Reading a minibinder's interface, swap by swap

A phenylalanine on a helix of the target, an antirestriction protein from an unclassified Cellvibrio, lies against the middle helix of a 78-residue minibinder. All structures here are computed rather than measured, as is every verdict on whether a swap helps, hurts or leaves binding alone.

Target sequence: MSTEVASTSSIVATVVPGHLRAATLPKKFPGIFLVFESLVYRYLEVFTDDYKGGYWEFVDLSNGGFYMSLNSNARFYLSIASNGFEGEMTADAASLVVNMFAIGQLANEHKTDYLIELYHLLREFVGEHPEANRILCAID

Starting binder: MIERVPKENRKEYLKLKKEFKAFPKEVYKMDINDKKLVNRLQKQYLSLYAKLTAIMGAELASELMDEERPKVVKKPRK

In silico complex, binder last:
């Protein structure tokens, strides 16, 4: 019986080493990398009063996805006017929310297969996240 | 970090470091809908990274640009 095998969908997250960081965003988002980075920060500033800056890790996903993850032990209360979401989550979960909004916006504006694919690849990773339900509600 | 930069390149290193130190504020204030500004700032970033790489190698160049990346973002309010 070949029902489900959860391990076949495991997506491995790998933090980009420091010596590769400066070239990472230009490679992942050619022609729009400063826009992508700015949207990530600005969405978080809009969604919460708890964000005070910090160090963001660049994270490669084994399925080809990518996101920026705020390295913080703080929890963030998000309030998202567009869909009415209110809720508290870890910094990594909040990071996934704002990356989904940023990539989603760019995919909608540029309509490239590449950006649409990046959105879906990140959504797959969100589905495996411990806070998946909270993240999926926030991005709905 | 300057002691890890070849001695003949240290003047250029200091010039480029100063130039990049101002860059995060420009990006923070960037109107993402102003395509000419966005393109100019992205070209500046890539040019700066290429110049730093040429004088000190990709590893140190990436470390420098990461050090100058903003760690605190002020909210644009009032």
């Amino acid at each position: 019986m070949s029902t489900e095998v959860a391990s076949t969908s495991s997506i491995v997250a790998t933090v980009v080493p420091g010596h590769l960081r400066a070239a990472t965003l230009p490679k992942k988002f050619p022609g729009i990398f400063l826009v992508f980075e700015s949207l990530v920060y600005r969405y978080l500033e809009v969604f919460t009063d708890d964000y005070k800056g910090g160090y963001w890790e660049f994270v490669d996903l084994s399925n080809g996805g990518f996101y920026m993850s705020l390295n913080s032990n703080a929890r963030f209360y998000l309030s998202i006017a567009s869909n009415g979401f209110e809720g508290e989550m870890t910094a990594d979960a909040a990071s996934l929310v704002v990356n989904m909004f940023a990539i989603g916006q760019l995919a909608n504006e540029h309509k490239t297969d590449y950006l649409i694919e990046l959105y879906h690849l990140l959504r797959e990773f969100v589905g495996e996240h411990p806070e998946a339900n909270r993240i999926l509600c926030a991005i709905d | 970090m300057i002691e890890r930069v070849p001695k003949e390149n240290r003047k250029e290193y200091l010039k480029l470091k100063k130039e990049f130190k101002a860059f995060p504020k420009e990006v923070y204030k960037m109107d993402i809908n102003d395509k000419k500004l966005v393109n100019r700032l992205q070209k500046q970033y890539l040019s700066l990274y290429a110049k730093l790489t040429a004088i000190m190698g990709a590893e140190l160049a990436s470390e420098l640009m990461d050090e100058e990346r903003p760690k605190v973002v002020k909210k644009p309010r009032k």

Each trial alters the working design, the best so far. Swapped residues always belong to the binder, and target residues are marked as such.

1. Q: Tyr28, in helix 1, hydrogen-bonds through its backbone to target Arg42; Lys74, in helix 3, grazes target Glu45. What follows from Tyr28 to Leu and Lys74 to Leu? A: Predicted binding is essentially unchanged, and neither swap is kept. Leu74 gains packing on target Tyr41 and a backbone bond to target Gly53, while Leu28 loses touch. Gain and loss may cancel.

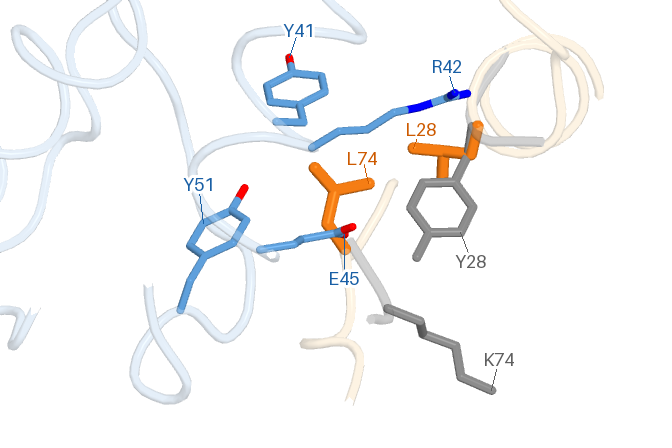
Tyr28 to Leu and Lys74 to Leu near target Tyr41, Arg42, Glu45 and Tyr51, with old side chains gray, new ones orange and target residues blue. These views use one predicted model apiece and draw its polar contacts as dashes; only those that persist from model to model count as bonds in the text.

2. Q: Loop residue Met30 touches target Leu34 and Arg42. In helix 3, Ser62 hydrogen-bonds to the target backbone at Gly18, His19, Arg21 and Ala22, and Pro70 has no steady partner. How do Met30 to Ile, Ser62 to Asn and Pro70 to Tyr fare? A: The modelled interaction gets stronger, and all three enter the working design. The pose shifts: Ile30 keeps only its backbone bond to target Arg42, Asn62 bonds to the backbone of target Ala22 and Ala23, and Tyr70 packs on target Ala22 and Phe58. The added aromatic packing plausibly helps, though no swap is isolated.

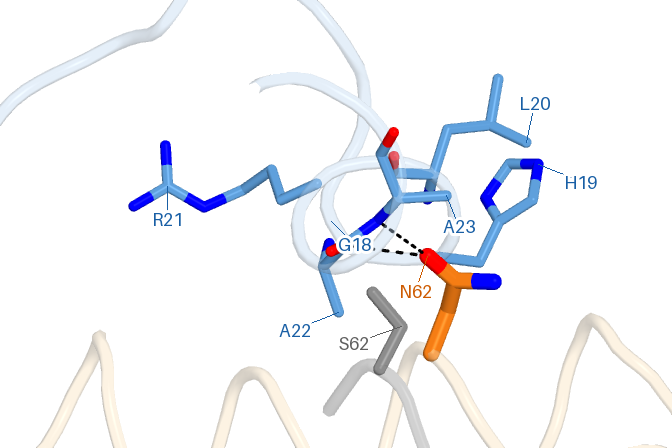
Ser62 to Asn beside target Gly18 through Ala23.

3. Q: In helix 3, Ala58 skims target His19, Glu59 packs on it, and Asp66 forms a salt bridge with target Arg21. What about Ala58 to Asp, Glu59 to Lys and Asp66 to Glu? A: The calculation disfavors them. Glu66 keeps the bridge and reaches target Tyr55, and Asp58 stays marginal, but Lys59 leaves the histidine. A looser hold on that target loop may be the cost.

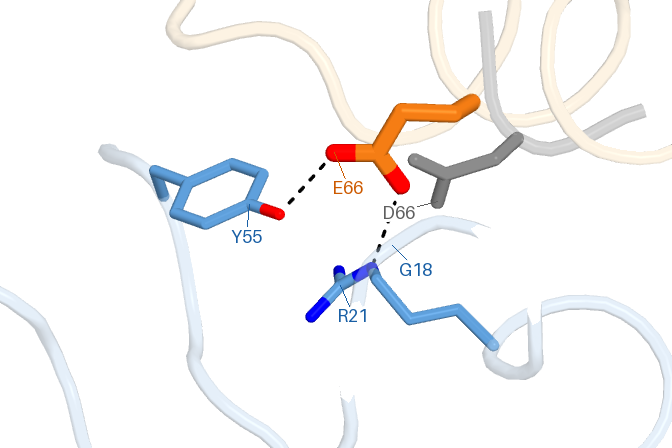
Asp66 to Glu with target Gly18, Arg21 and Tyr55.

4. Q: Val27 of helix 1 rests on target Leu34, Glu37, Ser38 and Tyr41. Tyr45 of helix 2 packs on target Pro26 and Phe33 and bonds to the backbone of target Ala22, which Met65 also touches. What comes of Val27 to Leu, Tyr45 to Ile and Met65 to Ile? A: Predicted binding is reduced. Leu27 and Ile65 keep their partners, whereas Ile45 retains only target Phe33. Losing tyrosine's reach and hydroxyl is a likely cause.

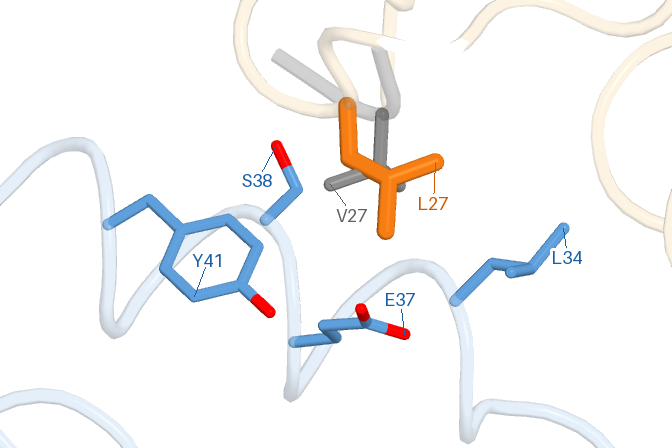
Val27 to Leu against target Leu34, Glu37, Ser38 and Tyr41.

5. Q: Ala58 lies at the fringe of target His19, and Arg69 of helix 3 pairs with target Glu37. What do Ala58 to Asp and Arg69 to Tyr do? A: The pair is predicted to be harmless, but is not adopted. Asp58 remains peripheral, while Tyr69 packs on the glutamate and hydrogen-bonds to it, apparently standing in for the salt bridge.

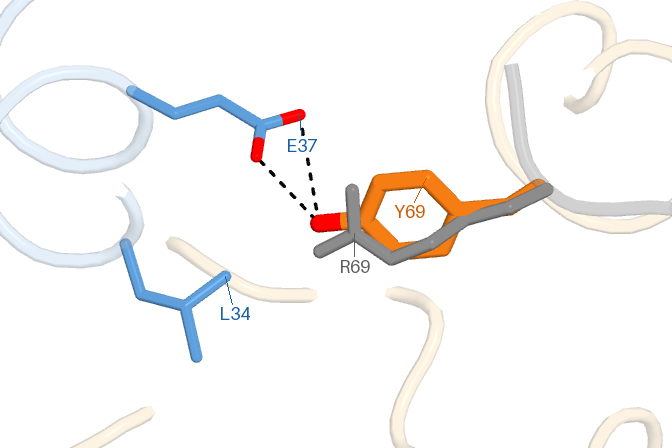
Arg69 to Tyr near target Leu34 and Glu37.

6. Q: Glu59 leans on target His19, Asn62 bonds to the nearby target backbone, and Arg69 bridges to target Glu37. How does the binder take Glu59 to Asp, Asn62 to Phe and Arg69 to Ala? A: It is predicted to bind far more weakly. Asp59 hardly reaches the histidine, and Ala69 loses contact. Phe62 packs on target Gly18, His19 and Arg21, but its ring cannot replace the hydrogen bonds, probably a substantial loss.

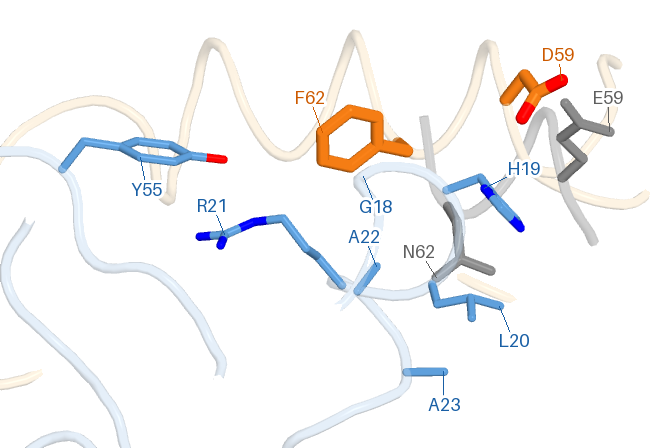
Asn62 to Phe and Glu59 to Asp by target Gly18 through Ala23 and Tyr55.

7. Q: Met65 packs on target Ala22, and Arg69 pairs with target Glu37. What is the effect of Met65 to Gln and Arg69 to Lys? A: The modelled interaction gets weaker. Both contacts survive, so they offer little explanation; polar glutamine may suit the alanine's methyl group less well than methionine does.

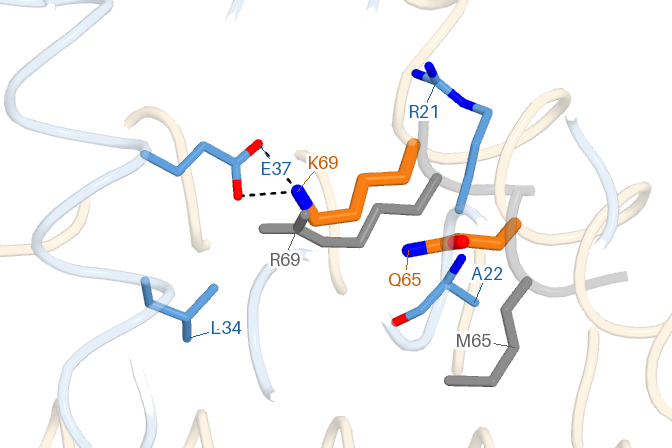
Met65 to Gln and Arg69 to Lys near target Arg21, Ala22, Leu34 and Glu37.

8. Q: The binder's loop residue Ile32 packs on target Val35, Leu39 and Arg42, while Asn62 bonds to the backbone of target Ala22 and Ala23. What follows from Ile32 to Gln and Asn62 to Met? A: Predicted binding is greatly reduced. Gln32 keeps only target Val35, and Met62 touches target His19 and Ala22 without hydrogen bonds. Each swap seems mismatched: polar against a greasy patch, greasy against polar backbone.

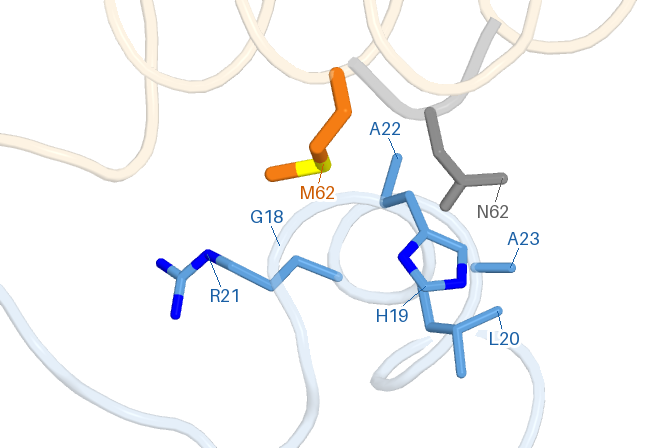
Asn62 to Met alongside target Gly18 through Ala23.

9. Q: Arg69 bridges to target Glu37, and Lys74 now brushes target Gly54. How do Arg69 to Tyr and Lys74 to Ala fare? A: The calculation favors them, and both join the working design. Tyr69 only skims target Leu34 and Glu37, while Ala74 packs on target Tyr41 and bonds through its backbone to target Tyr51. Since Tyr69 brought no gain in trial 5, a small residue settling close at 74 may be what helps, although the partner swaps differ.

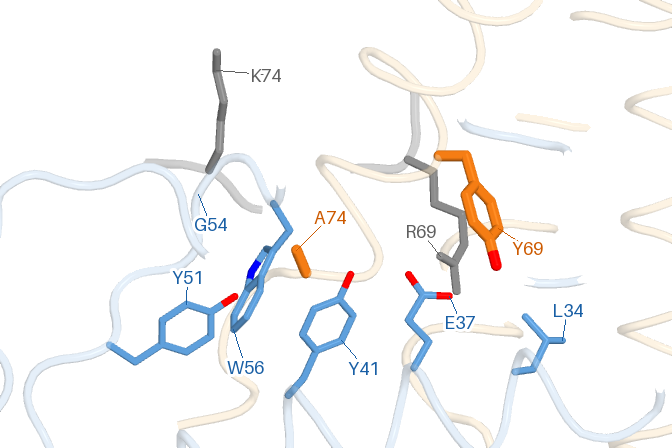
Arg69 to Tyr and Lys74 to Ala among target Leu34, Glu37, Tyr41, Tyr51, Gly54 and Trp56.

10. Q: Val27 now packs only on target Leu34, Ala58 grazes target His19, and Met65 meets target Ala22. What about Val27 to Ile, Ala58 to Val and Met65 to Ile? A: The set is predicted to be harmful. The swapped positions keep their contacts, but binder Tyr45 and Tyr70 stop packing on target Ala22. Branched side chains may seat helix 3 less well.

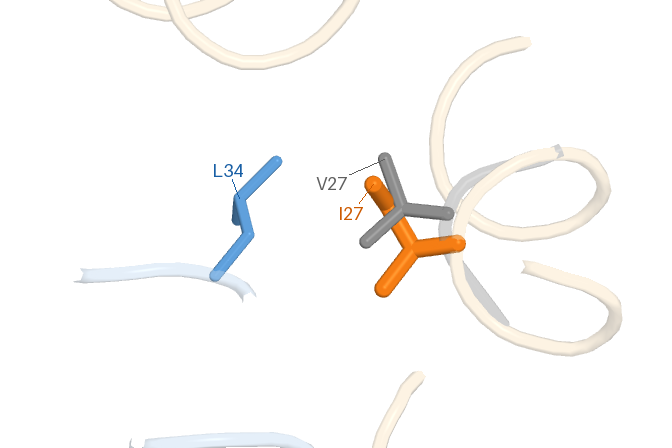
Val27 to Ile next to target Leu34.

11. Q: Ile30 packs on target Leu34, Val38 of helix 2 on target Val35, and the terminal Lys78 brushes target Glu45. What comes of Ile30 to Thr, Val38 to Ala and Lys78 to Glu? A: This variant is predicted to bind more weakly. Thr30 and Glu78 have no steady partners, and Ala38 scarcely reaches the valine. Thinner hydrophobic cover is a plausible reason.

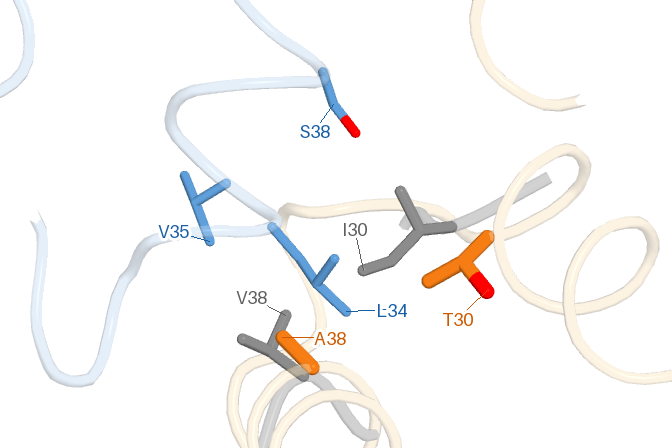
Val38 to Ala and Ile30 to Thr near target Leu34, Val35 and Ser38.

12. Q: Gln42 of helix 2 hydrogen-bonds to the backbone of target Gly31, Phe33 and Leu34. Ala58 skims target His19, and Arg77 in the tail makes a backbone bond to target Glu45. What do Gln42 to Ser, Ala58 to Asp and Arg77 to Lys do? A: Predicted binding is reduced. Asp58 and Lys77 make only glancing contact, and Ser42 merely packs on target Phe33. Serine is probably too short to reach the glutamine's backbone partners.

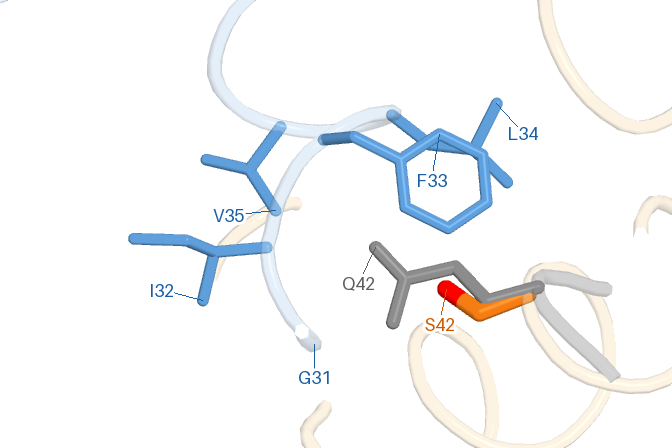
Gln42 to Ser facing target Gly31 through Val35.

13. Q: Leu46 of helix 2 packs on target Pro26 and Phe33, and Asn62 now bonds to the backbone of target His19, Arg21 and Ala22. How do Leu46 to Met and Asn62 to Arg fare? A: They are disfavored by the calculation. Met46 preserves the packing, but Arg62 lies against target Gly18 and Arg21 without hydrogen bonds. Polarity alone seems insufficient here; the side chain probably must be short too.

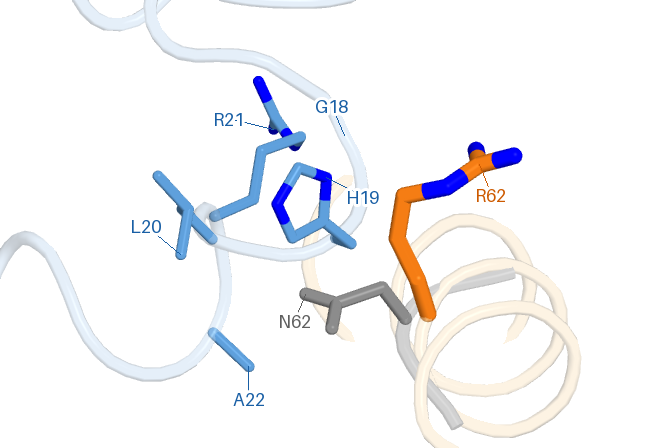
Asn62 to Arg beside target Gly18 through Ala22.

14. Q: Ala58 barely meets target His19, while Tyr70 packs on target Ala22, Glu37 and Phe58. What follows from Ala58 to Lys and Tyr70 to Phe? A: Predicted binding is about the same, and the working design stands. Lys58 stays at the rim, and Phe70 keeps target Ala22 and Phe58, suggesting that the ring matters more than the hydroxyl.

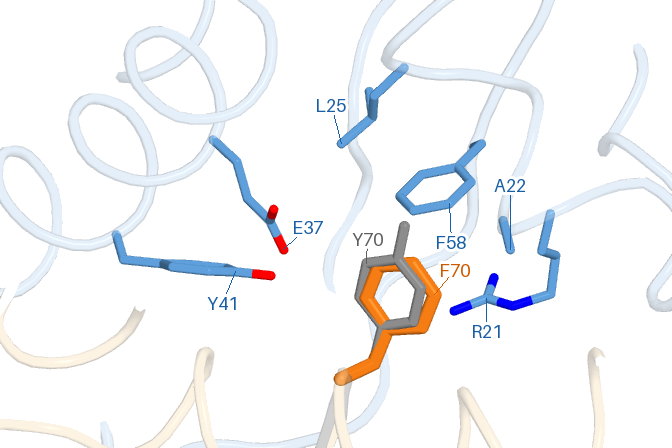
Tyr70 to Phe among target Arg21, Ala22, Leu25, Glu37, Tyr41 and Phe58.

15. Q: Gln42 bonds to the backbone around target Phe33, and Glu59 packs on target His19. What is the effect of Gln42 to Val and Glu59 to Gln? A: The modelled interaction weakens. Gln59 only grazes the histidine. Val42 packs on target Gly31, Phe33 and Leu34, but packing apparently cannot make up for the missing amide.

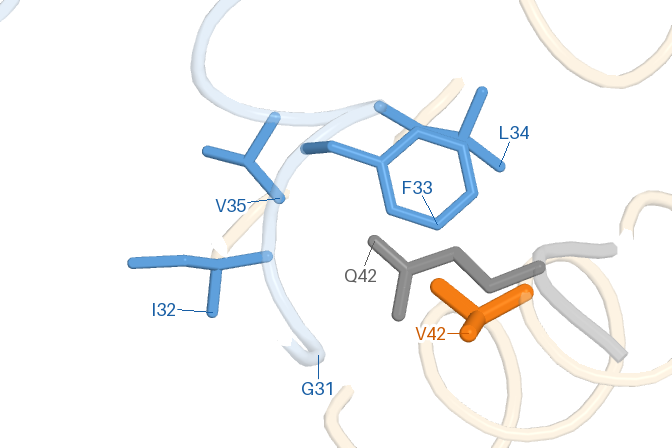
Gln42 to Val opposite target Gly31 through Val35.

16. Q: Binder Ile32 covers target Val35 and Leu39, Leu41 of helix 2 brushes target Leu34, and Gln42 bonds to the neighboring target backbone. What about Ile32 to Glu, Leu41 to Lys and Gln42 to Val? A: Together they are predicted to be harmful. Glu32 gains a salt bridge to target Arg42, but leaves target Leu39 and nears the like-charged target Glu109. Lys41 stays marginal, and Val42 again lacks hydrogen bonds. The bridge seems too little compensation.

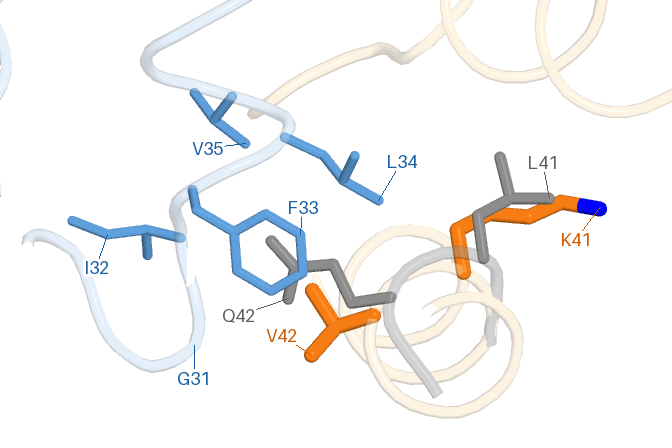
Gln42 to Val and Leu41 to Lys by target Gly31 through Val35.

17. Q: Val27 packs on target Leu34, Gln42 bonds to the backbone around target Phe33, and Tyr69 skims target Leu34 and Glu37. What comes of Val27 to Lys, Gln42 to Ser and Tyr69 to His? A: The modelled interaction gets much weaker. Lys27 forms a salt bridge and His69 a hydrogen bond with target Glu37, yet Ser42 loses the backbone bonds, and packing on target Leu34 falls away. Those losses likely outweigh the new polar links.

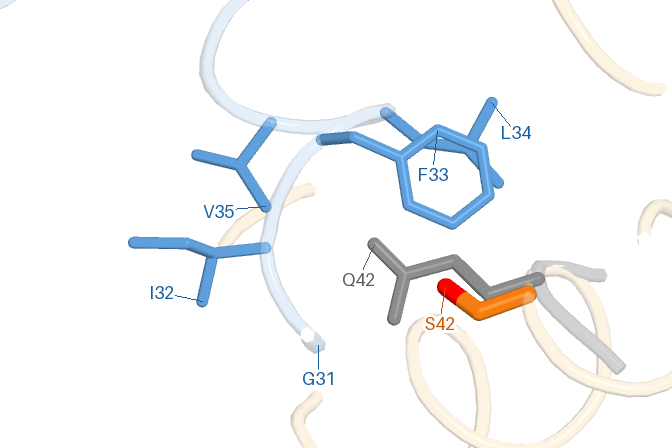
Gln42 to Ser near target Gly31 through Val35.

The best design overall comes from trial 9 and carries Met30 to Ile, Ser62 to Asn, Arg69 to Tyr, Pro70 to Tyr and Lys74 to Ala. It is predicted to bind far more tightly than the starting binder, with a confidently modelled interface.

Final binder: MIERVPKENRKEYLKLKKEFKAFPKEVYKIDINDKKLVNRLQKQYLSLYAKLTAIMGAELANELMDEEYYKVVAKPRK

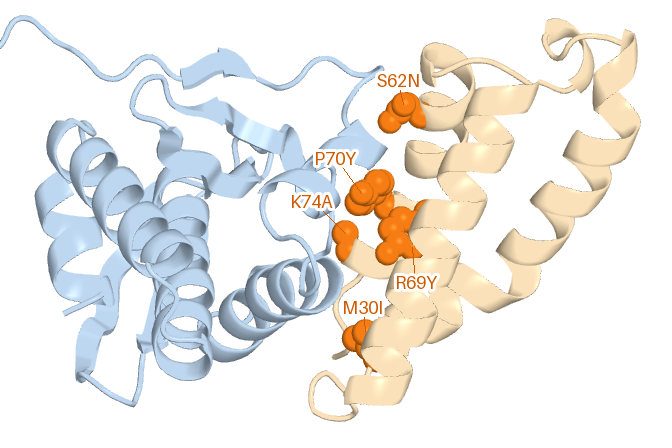
The final complex, with the target pale blue, the binder pale orange and side chains that differ from the start as orange spheres.

What does this target want? Because swaps came in groups, the lessons are inferences. The predictions favor polar side chains that fit the target's exposed backbone: glutamine at binder position 42, facing target Gly31 to Leu34, and a short one such as asparagine at 62, facing target His19 to Ala22.

Around these, they favor hydrophobic binder residues at 27, 30, 32 and 38 over target Leu34, Val35 and Leu39, with Tyr45 and Leu46 over target Pro26 and Phe33. Helix 3 does best with Glu59 by target His19, Met65 on target Ala22, an acid at 66 for target Arg21, an aromatic ring at 70 against target Phe58, and alanine at 74 beside target Tyr41. Binder position 58 appears tolerant of either charge.

The predictions argue against shortening Gln42, putting long or bulky residues at 62, and giving up hydrophobic packing for a new salt bridge.